# Side-chain changes in a minibinder against a DUF1016 protein

The target is a DUF1016 N-terminal domain-containing protein from Eubacteriales.

Target sequence: MRQFYCTFLIRDTLCPELSWSHYRVLMRINDEQARRFYMEECAKAAWSVRQLERQINTMYYQRILASQDKNG

Starting binder: DSYYERRKRLQIELLKDFIRSLVKRYRKKFGGRFRRIKRLVERNIDYVANVMYNRAKEAFLDLDNEKDVKKIERLMIREFFNFIAAN

Folding the sequences together gives this model.
Amino acid sequence: MRQFYCTFLIRDTLCPELSWSHYRVLMRINDEQARRFYMEECAKAAWSVRQLERQINTMYYQRILASQDKNG
Amino acid sequence: DSYYERRKRLQIELLKDFIRSLVKRYRKKFGGRFRRIKRLVERNIDYVANVMYNRAKEAFLDLDNEKDVKKIERLMIREFFNFIAAN
Repeated sequence: MRQFYCTFLIRDTLCPELSWSHYRVLMRINDEQARRFYMEECAKAAWSVRQLERQINTMYYQRILASQDKNG
Repeated sequence: DSYYERRKRLQIELLKDFIRSLVKRYRKKFGGRFRRIKRLVERNIDYVANVMYNRAKEAFLDLDNEKDVKKIERLMIREFFNFIAAN
């Protein structure tokens, strides 16, 4: 809890805000959980719109889920 | 529900996220009023998002269209500050 709060505050002061271009790209994701994942990762990593599109197109979220299932 | 209604709901949900990002973007401008403004916006987030949605439709802007992004951002920021000034 305390570490999460401190991390959030640091991100809040240093993270670039997402533009409507980012949200437009996120709207094309039908899976709500995937959309939220990409939104959070994009803000955390300060991805450009092009980088966000690349991560979606390479199915990064689905690959992470498949890796977790394999280990579980 | 129809594709159109699901699409509208999604657009409004993302407008809410954008509004929350505007509160953060203008934190320094708000100064000591920041907590009050954040709370005011969150209490009214559905209303503000729907106003933005309706204003975009009235201006014939397509929330899905890249060509409209700059106009949409200008409109949303204008409506955001209009709401704050009225409250």

All structures and binding outcomes here are computed predictions, not measurements.

## F18I+E66D

The binder bearing F18I+E66D is predicted to fall far short of the starting design. Originally, binder Phe18 in helix 1 lies against target Ser19, Trp20 and Tyr23, while binder Glu66 in helix 3 forms a salt bridge with target Arg24. The variant cannot be placed reliably on the target, and the effects of the lost ring and the shorter acid cannot be separated. The start remains the working design.

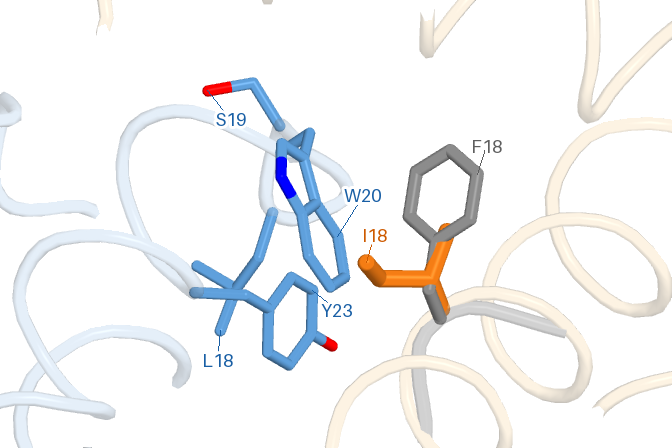
F18I laid onto the earlier pose, with the old side chain gray, the new one orange, and target Leu18, Ser19, Trp20 and Tyr23 blue. Only one of the repeated predictions is pictured each time, with dashes for its possible hydrogen bonds; the discussion ignores those that don't recur across predictions.

## L14Y

With L14Y, the binder is expected to bind less strongly. Its Leu14, in helix 1, nestles among target Trp20, Tyr23 and Met27. Tyrosine may be too bulky for that space, although no dependable structure emerges to confirm crowding. Leucine stays.

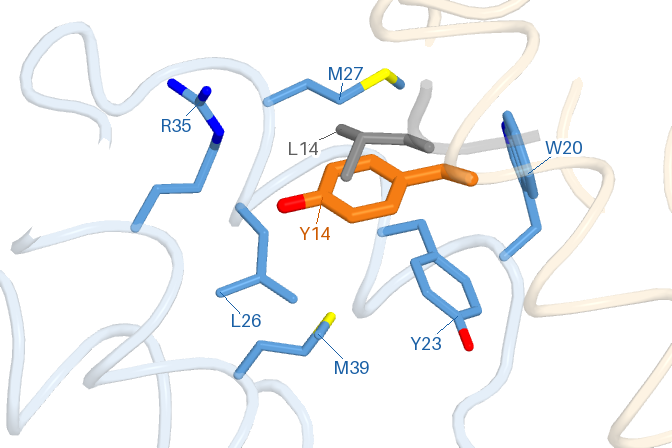
L14Y beside target Trp20, Tyr23, Leu26, Met27, Arg35 and Met39.

## R25H+E66R

If R25H+E66R is built in, the target is predicted to find the binder a far looser partner. Binder Arg25, in helix 1, normally rests against target Glu17, and binder Glu66 pairs with target Arg24. Histidine gives up most of the positive charge near an acid, while the new arginine could face a like charge. Either might hurt, but the pose is uncertain and neither change is isolated. Both are dropped.

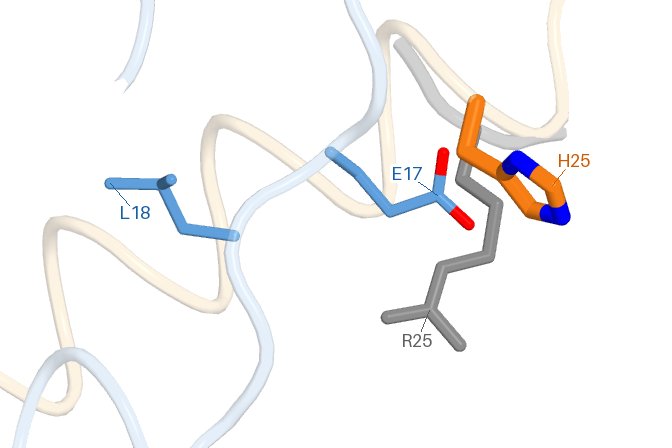
R25H laid onto the earlier pose, near target Glu17 and Leu18.

## E66Y

If the binder takes on E66Y, its predicted engagement with the target is roughly preserved. Tyrosine still leans on target Arg24, but the salt bridge made by glutamate is gone. This suggests that the charge pair is dispensable, or that a ring against the arginine makes up for it. With no clear gain, the working design keeps Glu66.

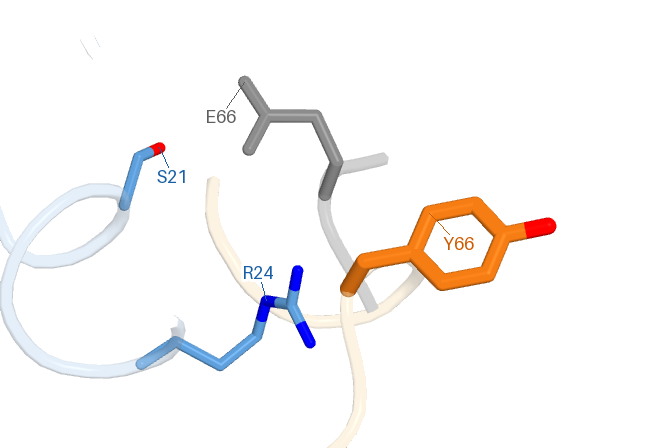
E66Y with target Ser21 and Arg24.

## D64W

The design carrying D64W does far worse than the working design in the predictions. Binder Asp64 sits in a loop and only grazes target Arg24 and Met27, and the variant has no trustworthy pose, so contacts do not explain the loss. One possibility is that the loop's shape depends on a small polar residue here.

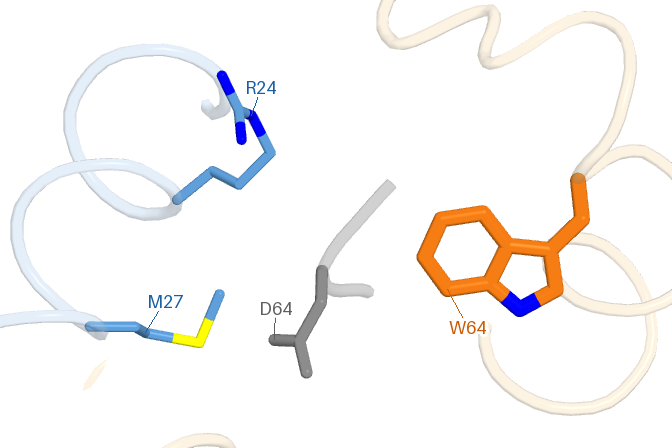
D64W laid onto the earlier pose, beside target Arg24 and Met27.

## F18L

Changed by F18L alone, the binder is predicted to bind far less strongly. Leucine is hydrophobic, but it lacks the broad, flat face that binder Phe18 offers target Ser19, Trp20 and Tyr23. Its own contacts cannot be assigned. The likely lesson is that the target's two aromatic side chains need a partner of the right shape, and Phe18 is retained.

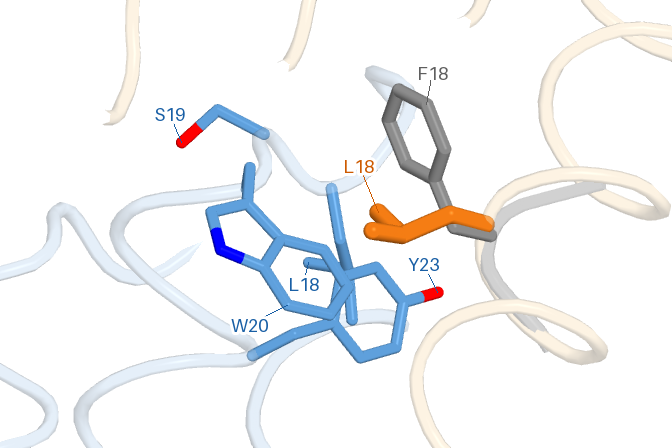
F18L laid onto the earlier pose, with target Leu18, Ser19, Trp20 and Tyr23.

## L63I

Introducing L63I gives the target what is predicted to be a looser partner. Binder Leu63, in the loop, both touches target Trp20 and hydrogen-bonds to it through the binder's backbone. Isoleucine has the same atoms but branches closer to the main chain, which could disturb this fit. No reliable pose is available to check that idea, and the change is set aside.

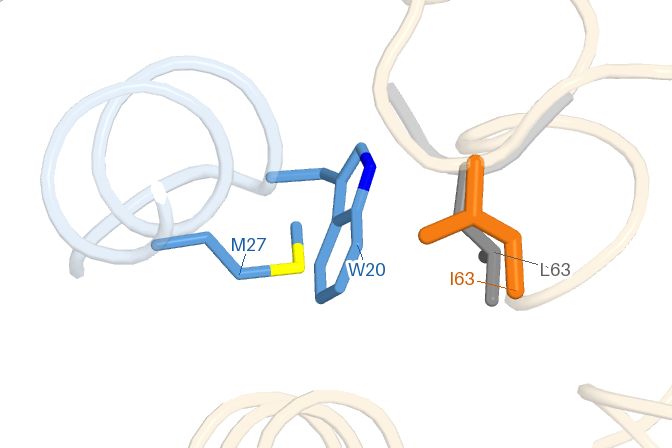
L63I near target Trp20 and Met27.

## L14D

If the binder takes on L14D, its engagement is expected to be severely impaired. The change puts a charge where binder Leu14 meets the largely nonpolar surfaces of target Trp20, Tyr23 and Met27. Burying a carboxylate strips away its water at a high cost, a plausible reason why no well-defined complex appears. The working design is unchanged.

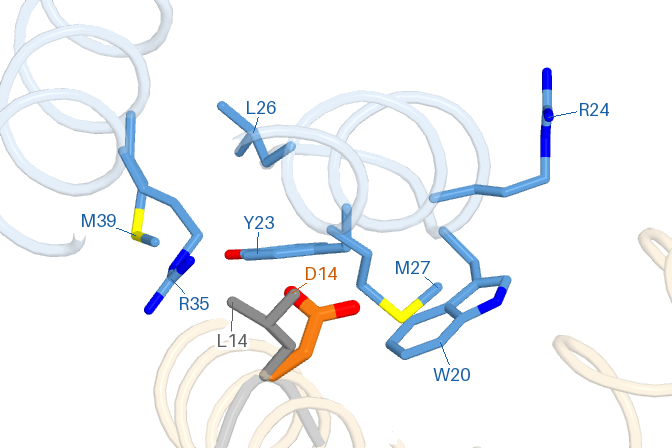
L14D laid onto the earlier pose, among target residues including Trp20, Tyr23, Met27 and Arg35.

## F18I+R25K

The binder bearing F18I+R25K is predicted to trail the working design by a wide margin. Lysine keeps the positive charge that binder Arg25 holds against target Glu17, whereas isoleucine removes the ring facing target Trp20 and Tyr23. The new contacts are unknown. F18L makes position 18 the stronger suspect, though lysine may contribute, and neither change is kept.

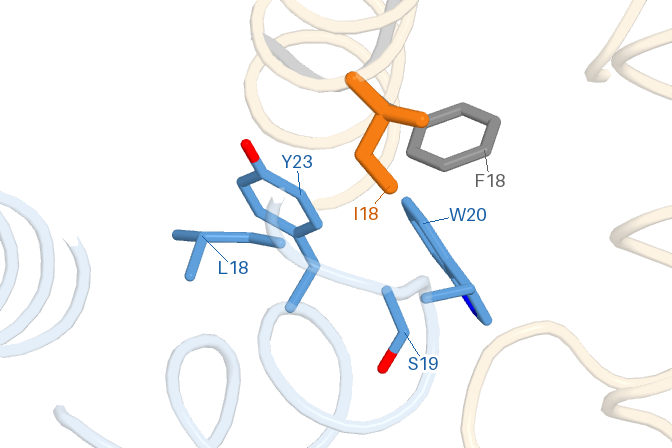
F18I laid onto the earlier pose, beside target Leu18, Ser19, Trp20 and Tyr23.

## K24M

With K24M, the binder is predicted to bind more strongly. Its Lys24, in helix 1, forms a salt bridge with target Asp12; methionine gives that up and settles against target Phe8. Exposed salt bridges often contribute little because water competes for both charges, so a flexible nonpolar chain on an aromatic ring may be the better trade. K24M joins the working design.

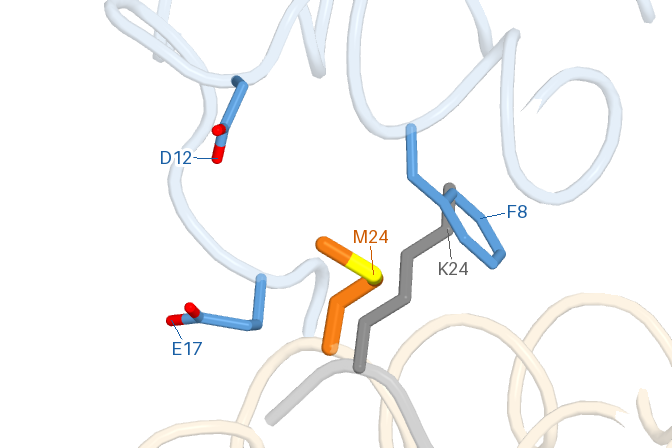
K24M with target Phe8, Asp12 and Glu17.

## V69R

If V69R is engineered into this new working design, the target is expected to find it a much looser partner. Binder Val69, in helix 3, contacts target Trp20 and Ser21, with target Arg24 nearby. A long, positive side chain could crowd the site or repel that arginine, though its placement is unresolved. Valine stays.

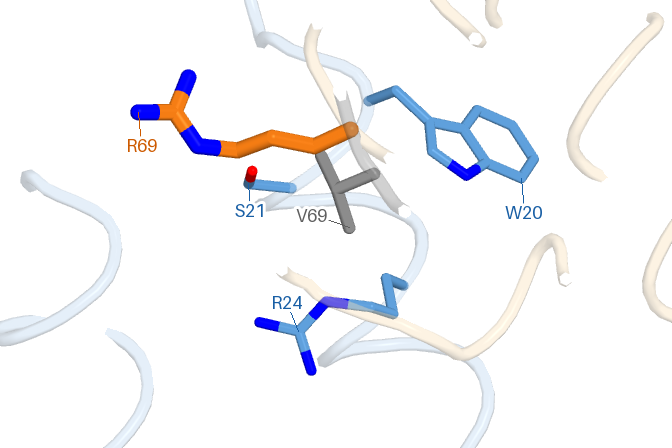
V69R with target Trp20, Ser21 and Arg24.

## L10E

Taking on L10E sharply impairs the binder's predicted engagement. Its Leu10, in helix 1, lies against target Met27 and Arg35. Glutamate might seem a natural partner for the arginine, yet no convincing complex results. Leucine probably supplies nonpolar contact that a possible charge pair cannot replace, and it is retained.

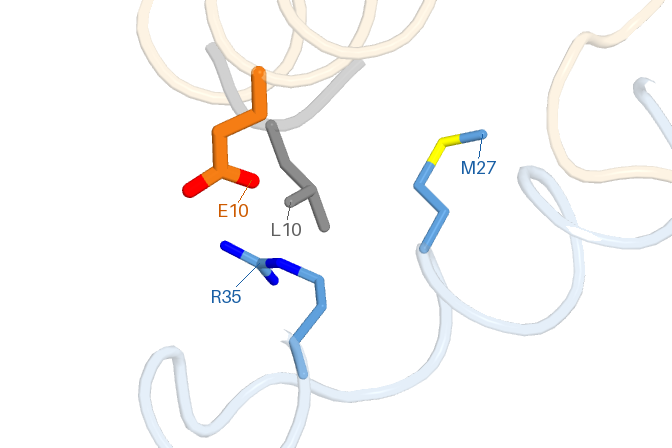
L10E beside target Met27 and Arg35.

## E73Y

The design bearing E73Y is predicted to perform far below the working design. Binder Glu73, in helix 3, touches target Ser19 and hydrogen-bonds to the backbone of target Trp20. A bulky phenol is unlikely to reproduce the carboxylate's geometry, although the variant's pose is too uncertain to show this. The change is discarded.

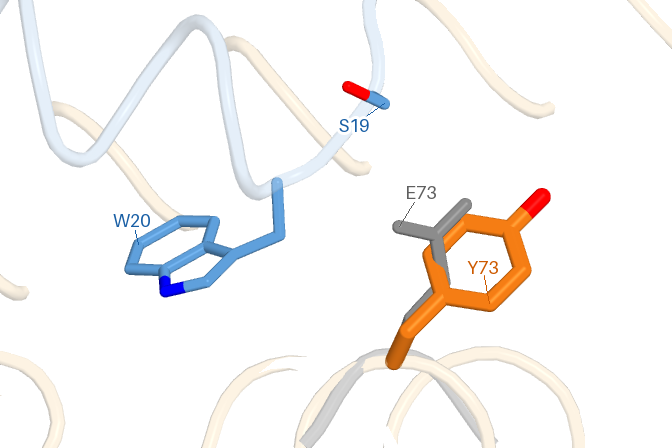
E73Y laid onto the earlier pose, with target Ser19 and Trp20.

## L14V

Changed by L14V, the binder is expected to hold the target more strongly. Valine reaches the same target residues as leucine: Trp20, Tyr23 and Met27. The pose shifts, however. Binder Glu73 gains packing against target Trp20, binder Phe18 leaves target Ser19, and binder Leu63 loses its backbone hydrogen bond to target Trp20.

Taken with the tyrosine and aspartate results, this suggests that position 14 suits a compact nonpolar residue, perhaps because it lets the helix seat differently. The working design now carries L14V+K24M.

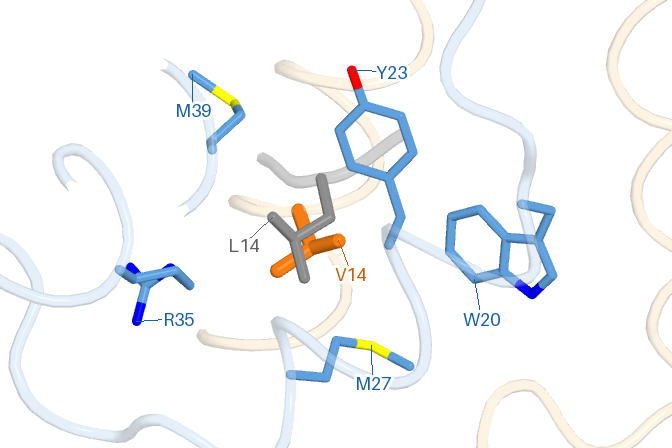
L14V among target Trp20, Tyr23, Met27, Arg35 and Met39.

## R7K

With R7K built in, the target is predicted to find the binder an essentially unchanged partner. Binder Arg7, in helix 1, hydrogen-bonds to the backbone of target Met27, while lysine makes no lasting contact. That bond apparently adds little, but lysine offers no clear advantage, so Arg7 stays.

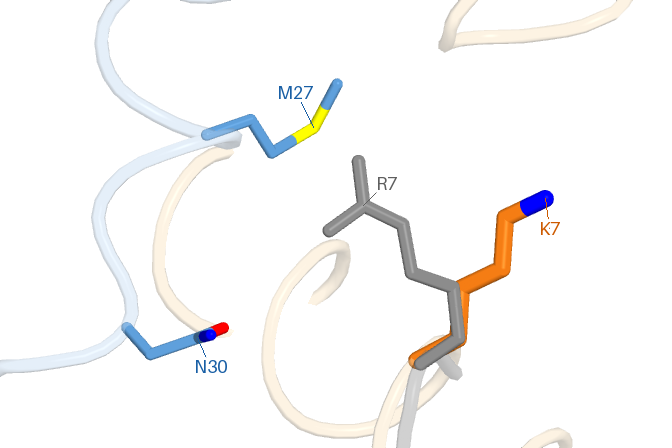
R7K near target Met27 and Asn30.

## L10A+R27K

If the binder takes on L10A+R27K, its modelled engagement is greatly impaired. Both changes lie in helix 1. Alanine loses leucine's contact with target Arg35, and where binder Arg27 hydrogen-bonds to the backbone of target Arg11, lysine merely brushes target Asp12.

Elsewhere, binder Arg7 and Glu73 lose their hydrogen bonds to the target backbone, and binder Val69 parts from target Ser21. The disturbance seems to spread across the interface, but it cannot be pinned on either change. Neither is carried forward.

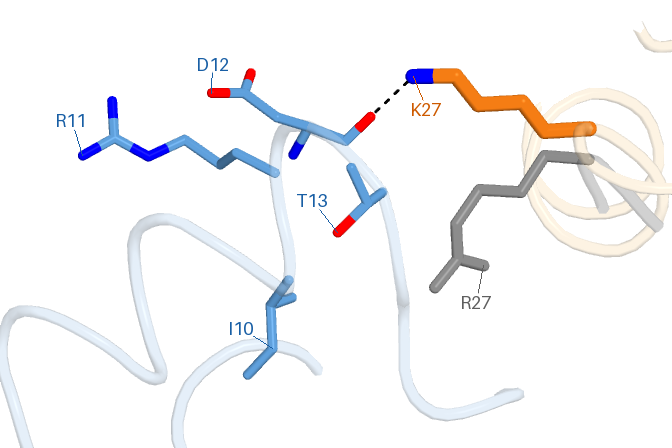
R27K with target Ile10, Arg11, Asp12 and Thr13.

## L63Y

The binder bearing L63Y falls far behind the working design in predicted binding. Tyrosine keeps leucine's contact with target Trp20 and adds one with target Met27, but binder Glu73 loses its hydrogen bond to the Trp20 backbone. An extra contact need not mean a better fit. Since isoleucine also does worse, this loop position seems to prefer the shape of leucine, which remains.

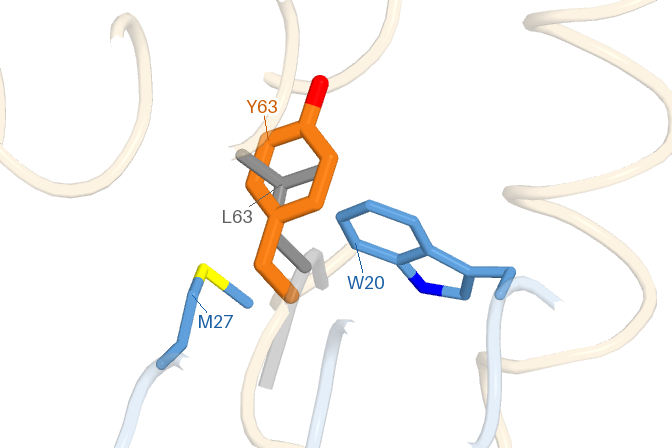
L63Y beside target Trp20 and Met27.

## Q11F+F18Y

With Q11F+F18Y, the binder is predicted to bind much less strongly. Both helix 1 positions keep their partners: target Met27 for position 11, and target Trp20 and Tyr23 for position 18. Binder Leu63 regains its backbone hydrogen bond to target Trp20, but binder Arg7 and Asp64 lose hydrogen bonds to target Met27 and Arg24, respectively, and binder Val69 leaves target Ser21. Added bulk at either site may nudge the binder out of position. The pair is dropped.

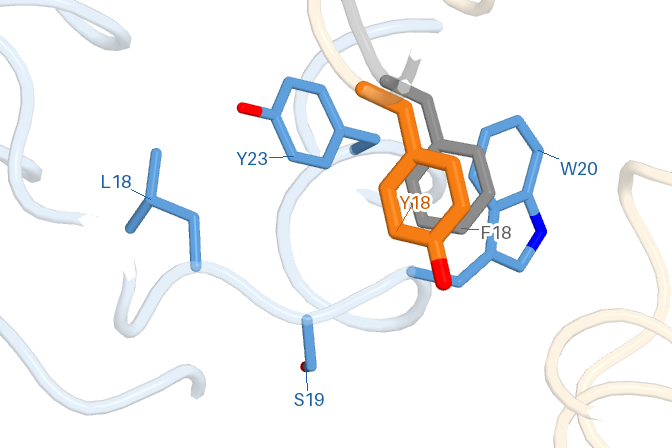
F18Y with target Leu18, Ser19, Trp20 and Tyr23.

## V69D+M76F

If V69D+M76F is engineered into helix 3, the target is predicted to find the binder a tighter partner. Binder Asp69 keeps valine's contacts with target Trp20 and Ser21, adding a hydrogen bond to that serine and a salt bridge with target Arg24. Binder Phe76 reaches target Trp20, whereas Met76 has no consistent contact in the working design.

Helix 1 adjusts too: Val14 trades target Trp20 for Arg35, while binder Arg7 and Met24 gain packing against target Met27 and Asp12, respectively. Binder Asp64 loses its backbone hydrogen bond to target Arg24. Charge complementarity and aromatic packing are both plausible benefits, but neither change is tested alone. Both are kept.

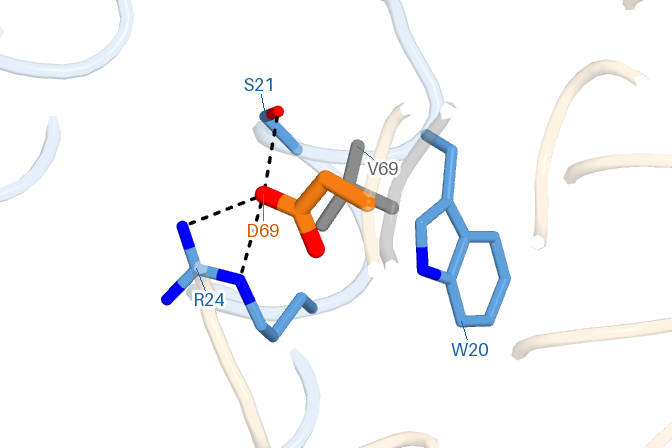
V69D with target Trp20, Ser21 and Arg24.

## L14V+K24M+V69D+M76F

The best design overall combines these four changes. It is predicted to bind far better than the start, and its interface is modelled with confidence.

Final binder: DSYYERRKRLQIEVLKDFIRSLVMRYRKKFGGRFRRIKRLVERNIDYVANVMYNRAKEAFLDLDNEKDDKKIERLFIREFFNFIAAN

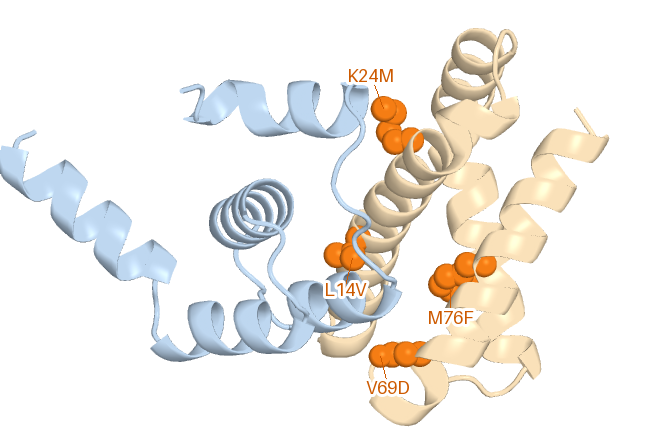
The final complex, with the target pale blue, the binder pale orange, and side chains that differ from the start as orange spheres.

## What this target wants from a binder

The predictions favor a closely fitted, mostly nonpolar surface over target Trp20, Tyr23 and Met27. Binder Leu15, Phe18, Leu63, Ile72 and Phe76 gather around the tryptophan, while binder Leu10, Gln11 and Val14 cover the methionine. Shape appears to matter as much as hydrophobicity: among the residues tried, the preferences are phenylalanine at 18, compact valine at 14, leucine at 10 and 63, and methionine over lysine at 24.

Around this core, the predictions favor acids at selected binder positions: Glu73 beside target Trp20, Asp64 in the loop, and, when accompanied by Phe76, Asp69 facing target Ser21 and Arg24. Binder positions 7 and 66 are more forgiving, accepting lysine and tyrosine respectively.

They argue against acids at binder positions 10 and 14, arginine at 69, aliphatic replacements for Phe18, isoleucine at 63, and large aromatic side chains at 14, 63, 64 or 73.